# Residue Swaps in a Nanobody against a DUF3592 Domain-Containing Protein

The surface covered by this binder is a mixed one. Part of it is helical and rich in basic side chains, part is a strand edge that offers its backbone, and part is a loop where proline and alanine sit among charged residues of both signs. The target is a DUF3592 domain-containing protein from Enterobacteriaceae, possibly a single domain of it, and the binder is a nanobody. Every structure and every outcome below was computed from models of the interface; none was measured in the laboratory.

Target sequence: MALISWIMLKLSWLIPLAGLSFAGYVAFLTHKSNKRDANIKENGVDVEATIMEVVPDKYQRVNNKIVSVVTVKYICSGQTITSKRGIRVYVTDKDKIQMGELLRIRVNPDRPADFYYLDHENC

Starting nanobody sequence: QVQLQESGGGLVQPGGSLRLSCAASGTDFSLLNMGWYRQAPGKERELVASINDRGTTAYAESVEGRFTISRDNVKNTLYLQMNSLKPEDTAMYYCRDYDYDSWGQGTQVTVSS

Computed backbone of the complex, before any changes:
Amino acid sequence: MALISWIMLKLSWLIPLAGLSFAGYVAFLTHKSNKRDANIKENGVDVEATIMEVVPDKYQRVNNKIVSVVTVKYICSGQTITSKRGIRVYVTDKDKIQMGELLRIRVNPDRPADFYYLDHENC
Amino acid sequence: QVQLQESGGGLVQPGGSLRLSCAASGTDFSLLNMGWYRQAPGKERELVASINDRGTTAYAESVEGRFTISRDNVKNTLYLQMNSLKPEDTAMYYCRDYDYDSWGQGTQVTVSS
């Protein structure tokens, strides 16, 4: 009787502990992403990038917004760089996110994979 | 302090492939932003590819479509898969950590018939 109650008490704590661990992990990832974007905003250089490819996320469509992965090409530090990042746009702005169109981005010249869309939501 | 060790360089014929590895130690690798650079004799060091801690990649146009940067956060290793190699790719290849500004010693890649 007492052993069974003690086991049930221990088991009742496992679910909350797993939930707290997952929540802590999610919070850590969010903080890291926010810190990176803040660093780019403060220390980056603004450039115009050419859209080379747009791949829509067929499983992510919420209200009036579409998520896509956009491949951009830009010049940084005398080199032509190709990179890609998720973008979230209103469906009404879909025509502005097409191959050959220009995007304003901010890049960290010291970390070439770090860039931020200036006029659109970043993913 | 981050320590970086490159490997996988060598001599290869044009059109061949090599895979470079960079083992990192001294910190949590999953948090590092990293890249590959190369320097040919008599030229300035140039970016080849970079990858951030979220897996976002950037490539120099000269290698786009031929080279692939990747990371394995379990093995604490950065990779550069080099396909369709050309004589122009001959250089010393360096692994770089952007967060501590650390560099490896380099691995030589030579593409010659």

Numbering runs sequentially along each chain as shown. In the starting model, the binder's CDR1 residue L31 rests on target F28 and K32. CDR2 supplies D53, which forms a salt bridge with target K32, and Y59, which pairs backbone to backbone with target T82. Framework residue E61 adds a salt bridge to target K73 and a backbone pairing with T80. From CDR3, Y98 covers target D110, R111 and P112, while D99 forms a salt bridge with R111. Each candidate below is built on the best design so far and compared with it.

## Y98E

The first candidate swaps the CDR3 tyrosine Y98 for glutamate, and it is expected to be a stronger binder. Y98 lies across target D110, R111 and P112; E98 keeps only the contact with R111. Nearby, binder N33 gains a hydrogen bond to target D114, while S50 loses one to the backbone of A113. A likely reason for the gain is charge, since an acidic side chain suits the neighbourhood of a basic arginine. The swap is carried forward.

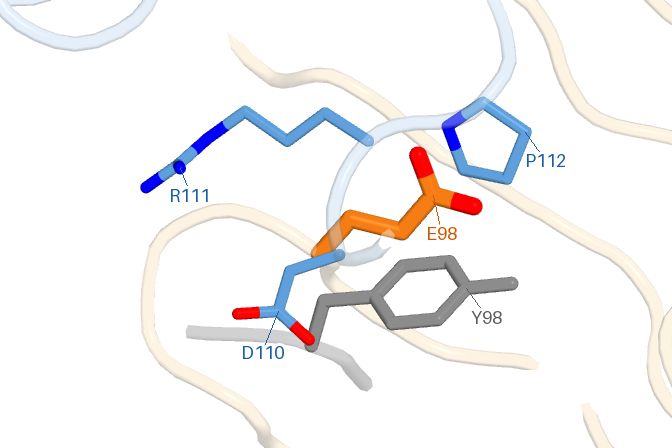
Close-up of Y98E, with the old side chain in gray, the new one in orange and target residues D110, R111 and P112 in blue. Throughout, dashed lines are the polar contacts of just the one model drawn; the text counts only contacts that most of the models share.

## L32K

Here the CDR1 leucine L32 becomes lysine, and the predicted effect is neutral. Neither side chain makes a steady contact with the target, which probably explains why exchanging a greasy group for a charged one matters so little. The best design so far keeps L32.

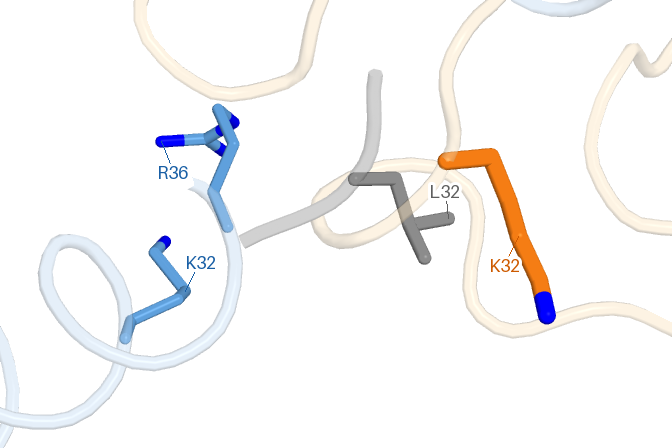
Close-up of L32K, with target residues K32 and R36.

## Y100W

In CDR3, Y100 is replaced by tryptophan. Predicted binding is essentially unchanged. The tyrosine has no steady partner on the target, and the larger aromatic ring finds none either, so the extra bulk appears to buy nothing. Y100 stays.

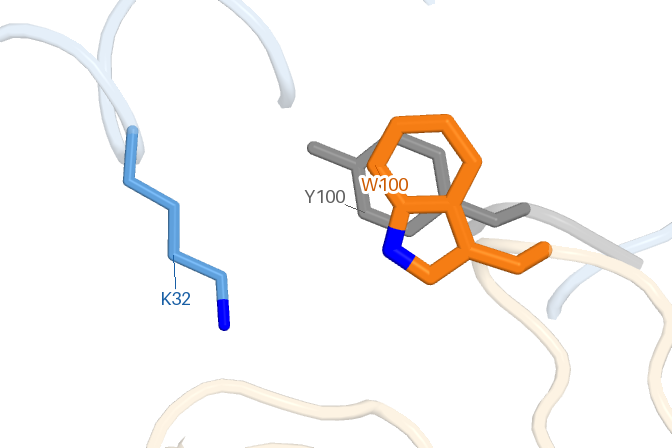
Close-up of Y100W, with target residue K32.

## N52H and Y59E

Two CDR2 swaps arrive together in this candidate: N52 to histidine and Y59 to glutamate. The predicted effect of the pair is positive. N52 touches target A113 and hydrogen-bonds to D114; H52 instead hydrogen-bonds to R36. At position 59, the backbone pairing with target T82 survives the change of side chain. Elsewhere, L31 regains its contact with F28 and adds a backbone hydrogen bond to K32, E46 comes to rest on Q79, and N33 loses its bond to D114. Because the swaps were made together, the contacts cannot say which one earns the improvement. Both are carried forward.

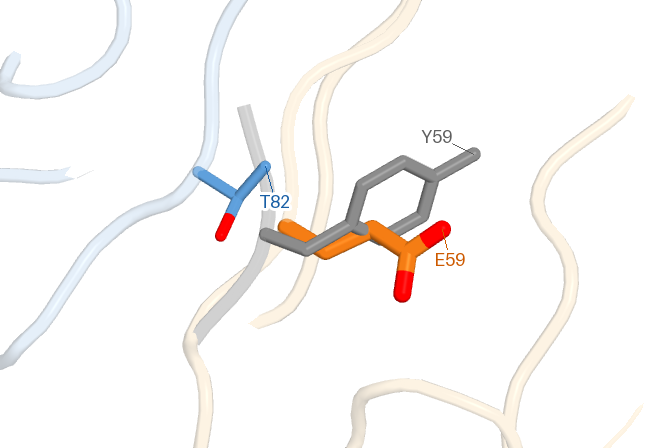
Close-up of Y59E, with target residue T82.

## R54H

This candidate changes the CDR2 arginine R54 to histidine, and it is expected to bind about as well as before. In the current model R54 only grazes target L29, and H54 has no lasting contact at all. A new contact between binder T56 and target K84 does not shift the balance. With so little at stake at position 54, a neutral result is unsurprising. R54 is retained.

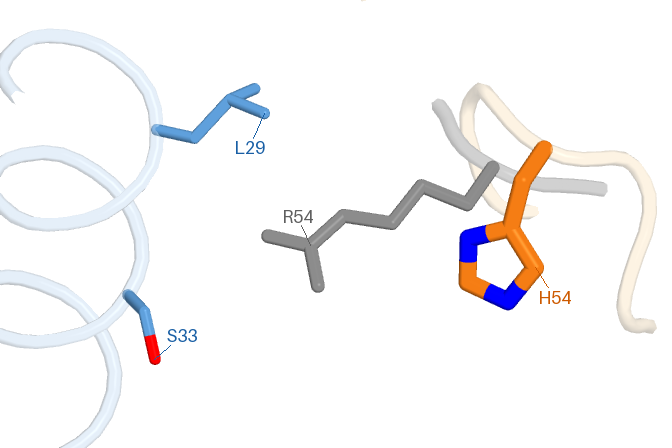
Close-up of R54H, with target residues L29 and S33.

## E59D

The newly introduced E59 is now shortened to aspartate, and there is no appreciable change in predicted binding. The backbone pairing with target T82 is present with either residue. Both side chains are acidic, so the swap preserves the charge as well, and the lost length seems not to matter. The best design so far continues with E59.

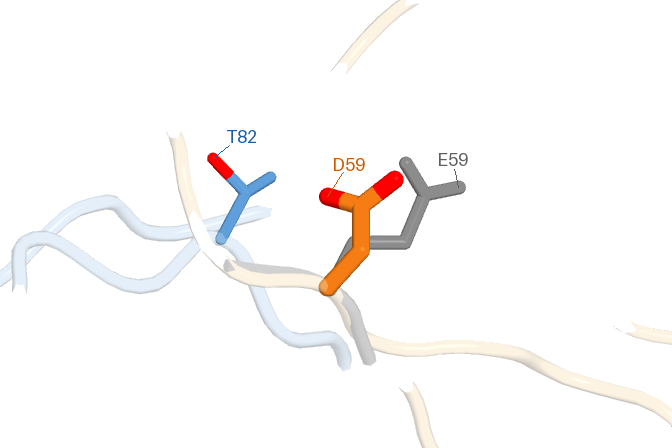
Close-up of E59D, with target residue T82.

## D99R

At the CDR3 position D99, aspartate gives way to arginine, and the candidate is expected to be a much weaker binder. D99 forms a salt bridge with target K32 in the current best design. For R99 the model yields no trustworthy placement, so its new contacts cannot be read. The likeliest explanation is the reversal of charge: a positive side chain would face a basic patch where a negative one had a partner. D99 is kept.

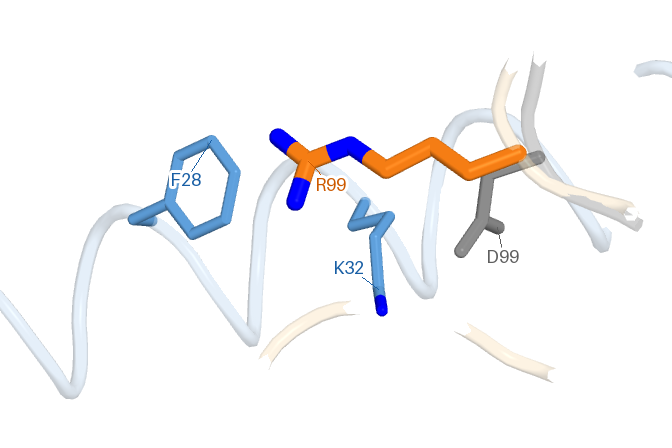
Close-up of D99R, with the variant laid onto the earlier design's pose and target residues F28 and K32 shown.

## D101G

Next, the CDR3 aspartate D101 is reduced to glycine, and predicted binding is stronger. D101 sits close to target D110, an acid near an acid; G101 merely brushes R111. Around it, D99 gains a backbone hydrogen bond to R111 and L31 gains one to R36, though framework residue E64 loses its salt bridge with K73. Relief of the repulsion between the two acids probably contributes. G101 joins the best design so far.

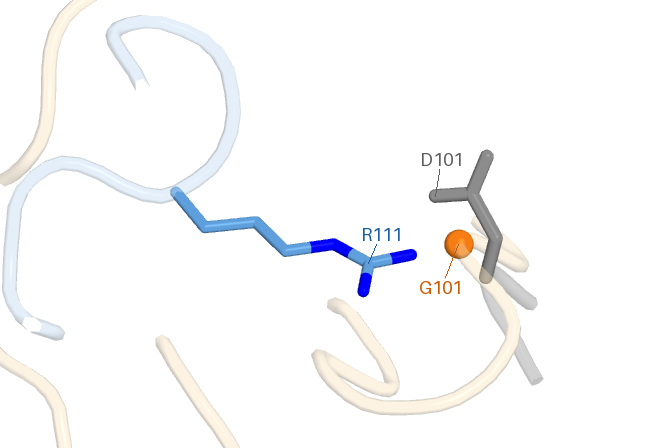
Close-up of D101G, with target residue R111.

## L32W and A58L

This candidate enlarges two side chains at once, L32 to tryptophan in CDR1 and A58 to leucine in CDR2. The predicted effect is strongly negative. Beforehand, L32 makes only slight contact with target K32 and R36, whereas A58 fits against S83 and A113. The modelled complex is no longer reliable after the swaps, so no new contacts can be described. Added bulk is a plausible cause, particularly at the closely packed A58, but the pair is not separated here. Both original residues remain.

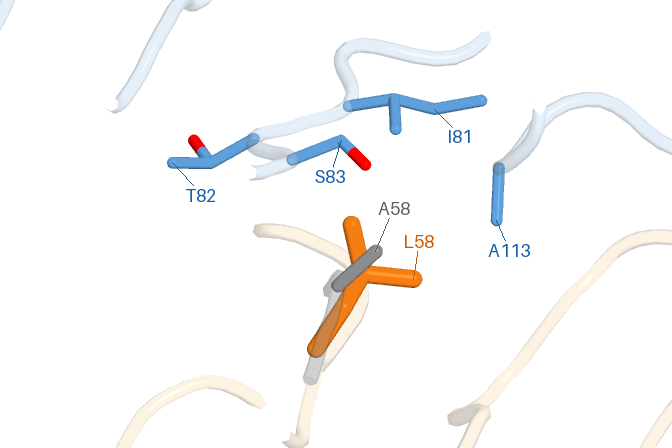
Close-up of A58L, with target residues I81, T82, S83 and A113.

## E98Y and Y100R

Two CDR3 residues change together: E98 returns to the tyrosine of the starting design, and Y100 becomes arginine. The candidate is expected to be a far weaker binder. E98 holds target R111 through a backbone hydrogen bond, while Y100 has only a fleeting contact with the same arginine. Neither new residue can be placed with confidence. Both swaps make the loop less negative beside a basic target residue, which may be the problem, though this candidate cannot apportion the loss. E98 and Y100 stay.

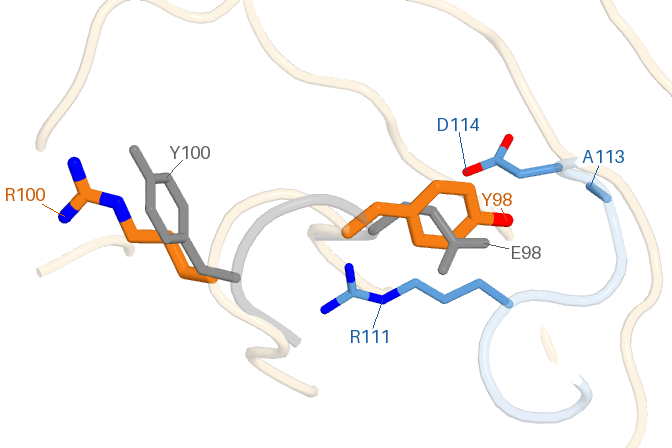
Close-up of E98Y and Y100R, with the variant laid onto the earlier design's pose and target residues R111, A113 and D114 shown.

## F29L

In CDR1, F29 is changed to leucine, and predicted binding holds level. Neither residue has a steady target contact. The model does lose two backbone hydrogen bonds elsewhere, from L31 to R36 and from D99 to R111, and gains a contact between binder Y37 and target P112. Since these shifts leave the prediction unmoved, no single one of them should be given much weight. F29 is retained.

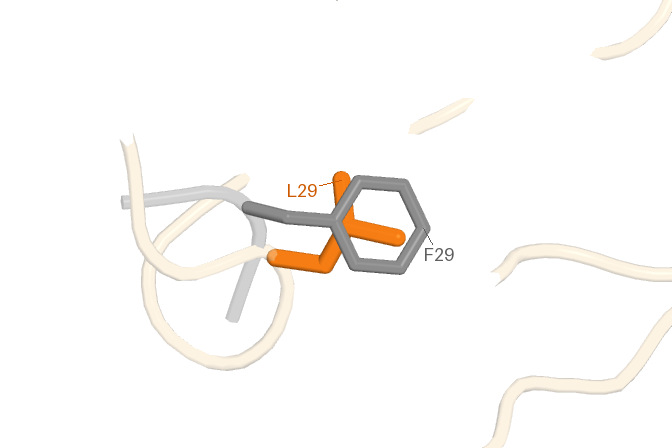
Close-up of F29L, with no target residue close enough to be drawn.

## D99L

D99 is tested again, this time as leucine, and the predicted effect is severely negative. In the best design so far, D99 forms a salt bridge with target R36 and a backbone hydrogen bond to R111. Leucine cannot supply the charge, and its position in the model is too uncertain to interpret. Together with D99R, this suggests that the site needs a negative charge and not merely the absence of a positive one. The aspartate remains.

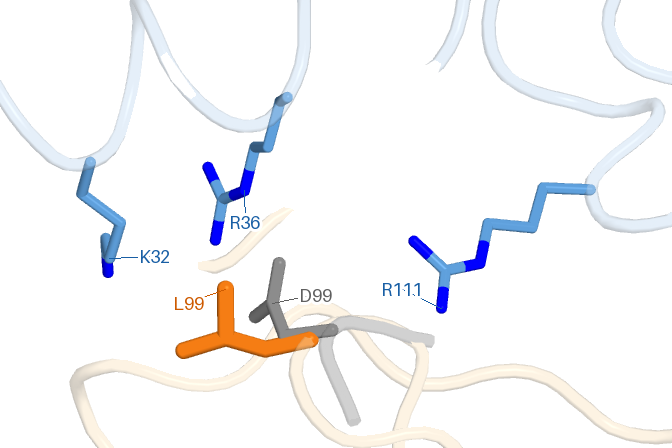
Close-up of D99L, with the variant laid onto the earlier design's pose and target residues K32, R36 and R111 shown.

## R96Y

The swap here is R96, at the start of CDR3, to tyrosine. Predicted binding is clearly weaker. R96 forms a salt bridge with target D110 and also hydrogen-bonds to that residue's backbone, despite lying near the like-charged R111. Y96 retains only a light touch on R111, and the backbone bond from D99 to R111 disappears too. Loss of the positive charge opposite D110 is the probable cause. R96 is kept.

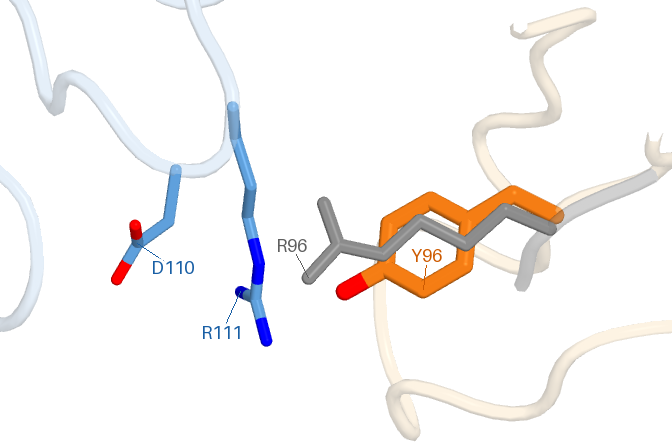
Close-up of R96Y, with target residues D110 and R111.

## D53E and E98F

This candidate pairs a lengthened acid in CDR2, D53E, with an aromatic replacement in CDR3, E98F. It is expected to bind much more weakly. D53 forms salt bridges with target K32 and R36, and E98 makes its backbone hydrogen bond to R111. No dependable pose is available for either new residue. D53E preserves charge while E98F removes it, so the second swap is the easier suspect, but the two are not tested apart. Neither is adopted.

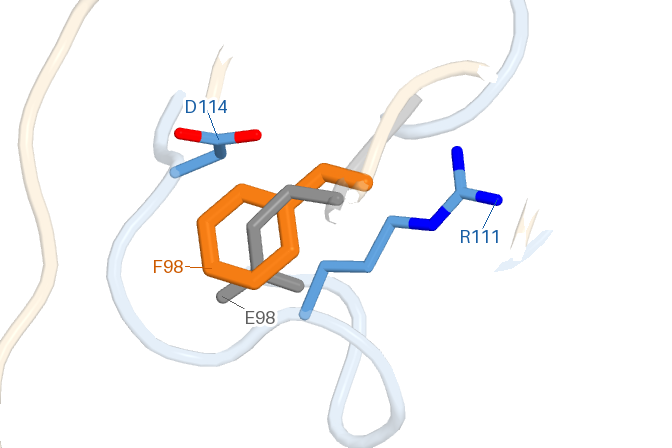
Close-up of E98F, with the variant laid onto the earlier design's pose and target residues R111 and D114 shown.

## R96N

Position 96 is revisited with asparagine, and the predicted loss is large. Both links from R96 to target D110 vanish, and N96 finds no stable partner. The damage spreads: L31 and N33 lose hydrogen bonds to R36, and D53 loses its salt bridge there. E64 regains a salt bridge with K73, which does not compensate. Asparagine is polar but uncharged, so polarity alone seems insufficient opposite D110. R96 stays in place.

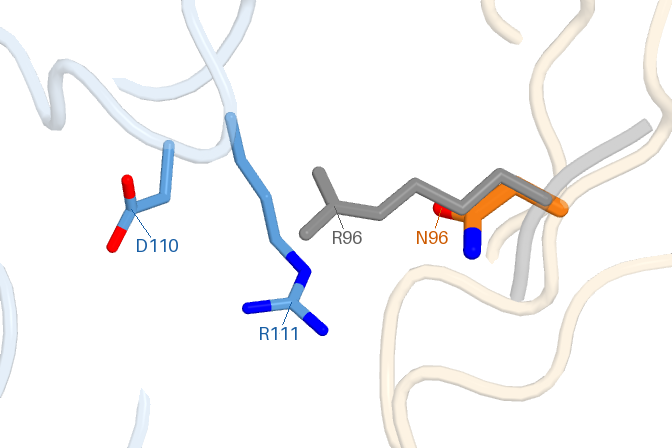
Close-up of R96N, with target residues D110 and R111.

## L32I and R54D

Two swaps are combined, L32 to isoleucine in CDR1 and R54 to aspartate in CDR2, and the predicted effect is negligible. I32 makes the same slight contact with target K32 and R36 as L32 does. Neither R54 nor D54 has a steady partner, so even a reversed charge appears to go unnoticed there. The best design so far is unaltered.

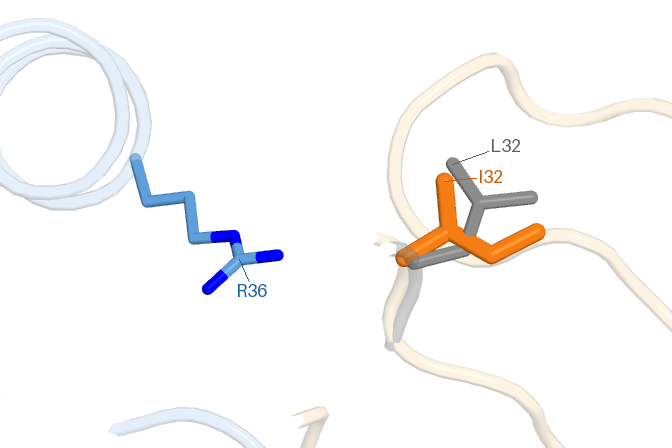
Close-up of L32I, with target residue R36.

## E98Y

E98Y now appears by itself, and the candidate is expected to be a far weaker binder. The glutamate's backbone hydrogen bond to target R111 is the contact at risk, and the model again gives no reliable position for the tyrosine. Losing the negative charge near R111 is a reasonable explanation. This single swap is enough to produce a large predicted loss without Y100R, whose own effect remains unknown. E98 is retained.

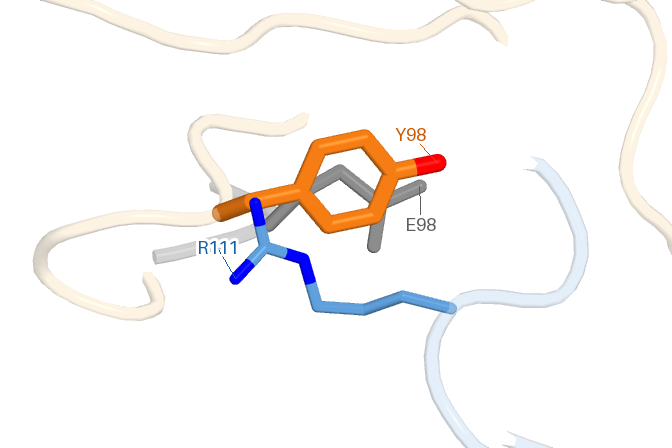
Close-up of E98Y, with target residue R111.

## R54T

R54 is replaced by threonine, with no meaningful difference in predicted binding. Neither side chain has a steady contact with the target. The small, uncharged threonine is tolerated much as histidine was, which fits a position that lies outside the working interface. R54 remains.

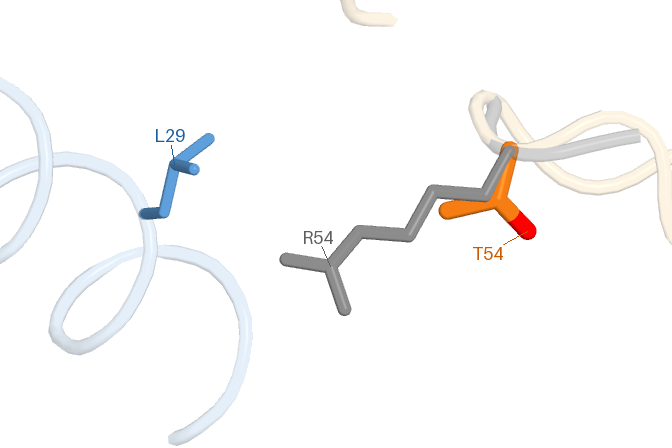
Close-up of R54T, with target residue L29.

## N33P

In CDR1, N33 is swapped for proline, and predicted binding stays about the same. N33 both hydrogen-bonds to target R36 and lies against it; P33 keeps only the second contact. L31 loses its contact with F28 and D53 its salt bridge with K32, but D99 gains a salt bridge with K32 and E64 one with K73. These gains may offset the losses. The best design so far keeps N33.

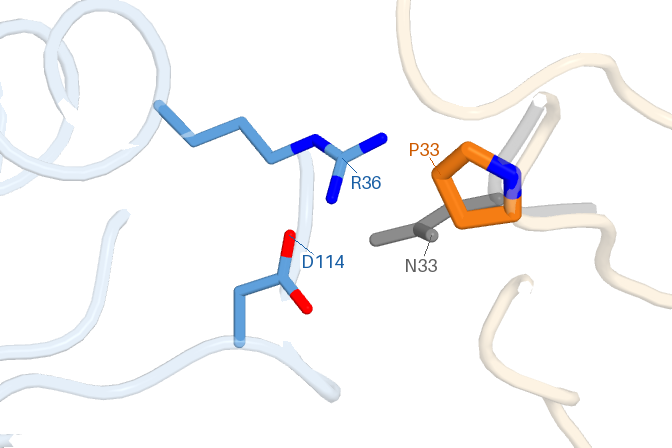
Close-up of N33P, with target residues R36 and D114.

## The Final Design

The overall best design carries Y98E, N52H, Y59E and D101G, and it is expected to be a far stronger binder than the starting nanobody.

Final nanobody sequence: QVQLQESGGGLVQPGGSLRLSCAASGTDFSLLNMGWYRQAPGKERELVASIHDRGTTAEAESVEGRFTISRDNVKNTLYLQMNSLKPEDTAMYYCRDEDYGSWGQGTQVTVSS

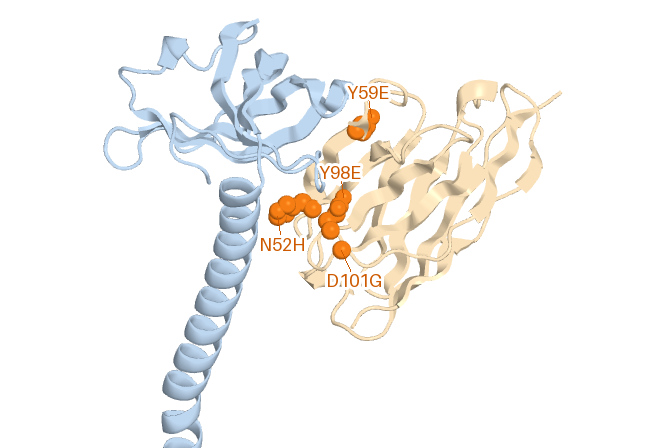
The whole final complex, with the target in pale blue, the binder in pale orange and the side chains that differ from the start as orange spheres.

## What This Target Wants from a Binder

The predictions favor a binder that matches charge carefully. Target K32, R36 and R111 form a basic stretch that calls for acidic side chains. At binder position 99, aspartate is strongly preferred over arginine and leucine. At 98, glutamate outperforms tyrosine both when introduced and when reversed; phenylalanine also appears unfavorable, though it was tested only alongside D53E. D53 bridges the same basic stretch, but its own importance has not been isolated.

Target D110 asks for the opposite. Binder R96 should stay positively charged, since tyrosine and asparagine both weaken predicted binding. An acid near D110 is best avoided, as the gain from D101G suggests.

Along the strand edge, backbone pairing does much of the work. Position 59 accepts glutamate or aspartate while keeping its link to T82, and E61 contributes both backbone pairing and a salt bridge to K73, although it was never varied. H52 reaches R36, but its benefit cannot be separated from that of Y59E. A small residue at 58 looks prudent, with the caution that A58L was tried only together with L32W.

Other positions leave more freedom. R54 tolerates histidine, threonine and, alongside L32I, aspartate. L32 accepts lysine and, in that same pair, isoleucine; F29L, Y100W and N33P are also neutral. Such sites offer little predicted affinity, so design effort is better spent on placing acids by the basic stretch, a base by D110, and nothing bulky where the surfaces already fit closely.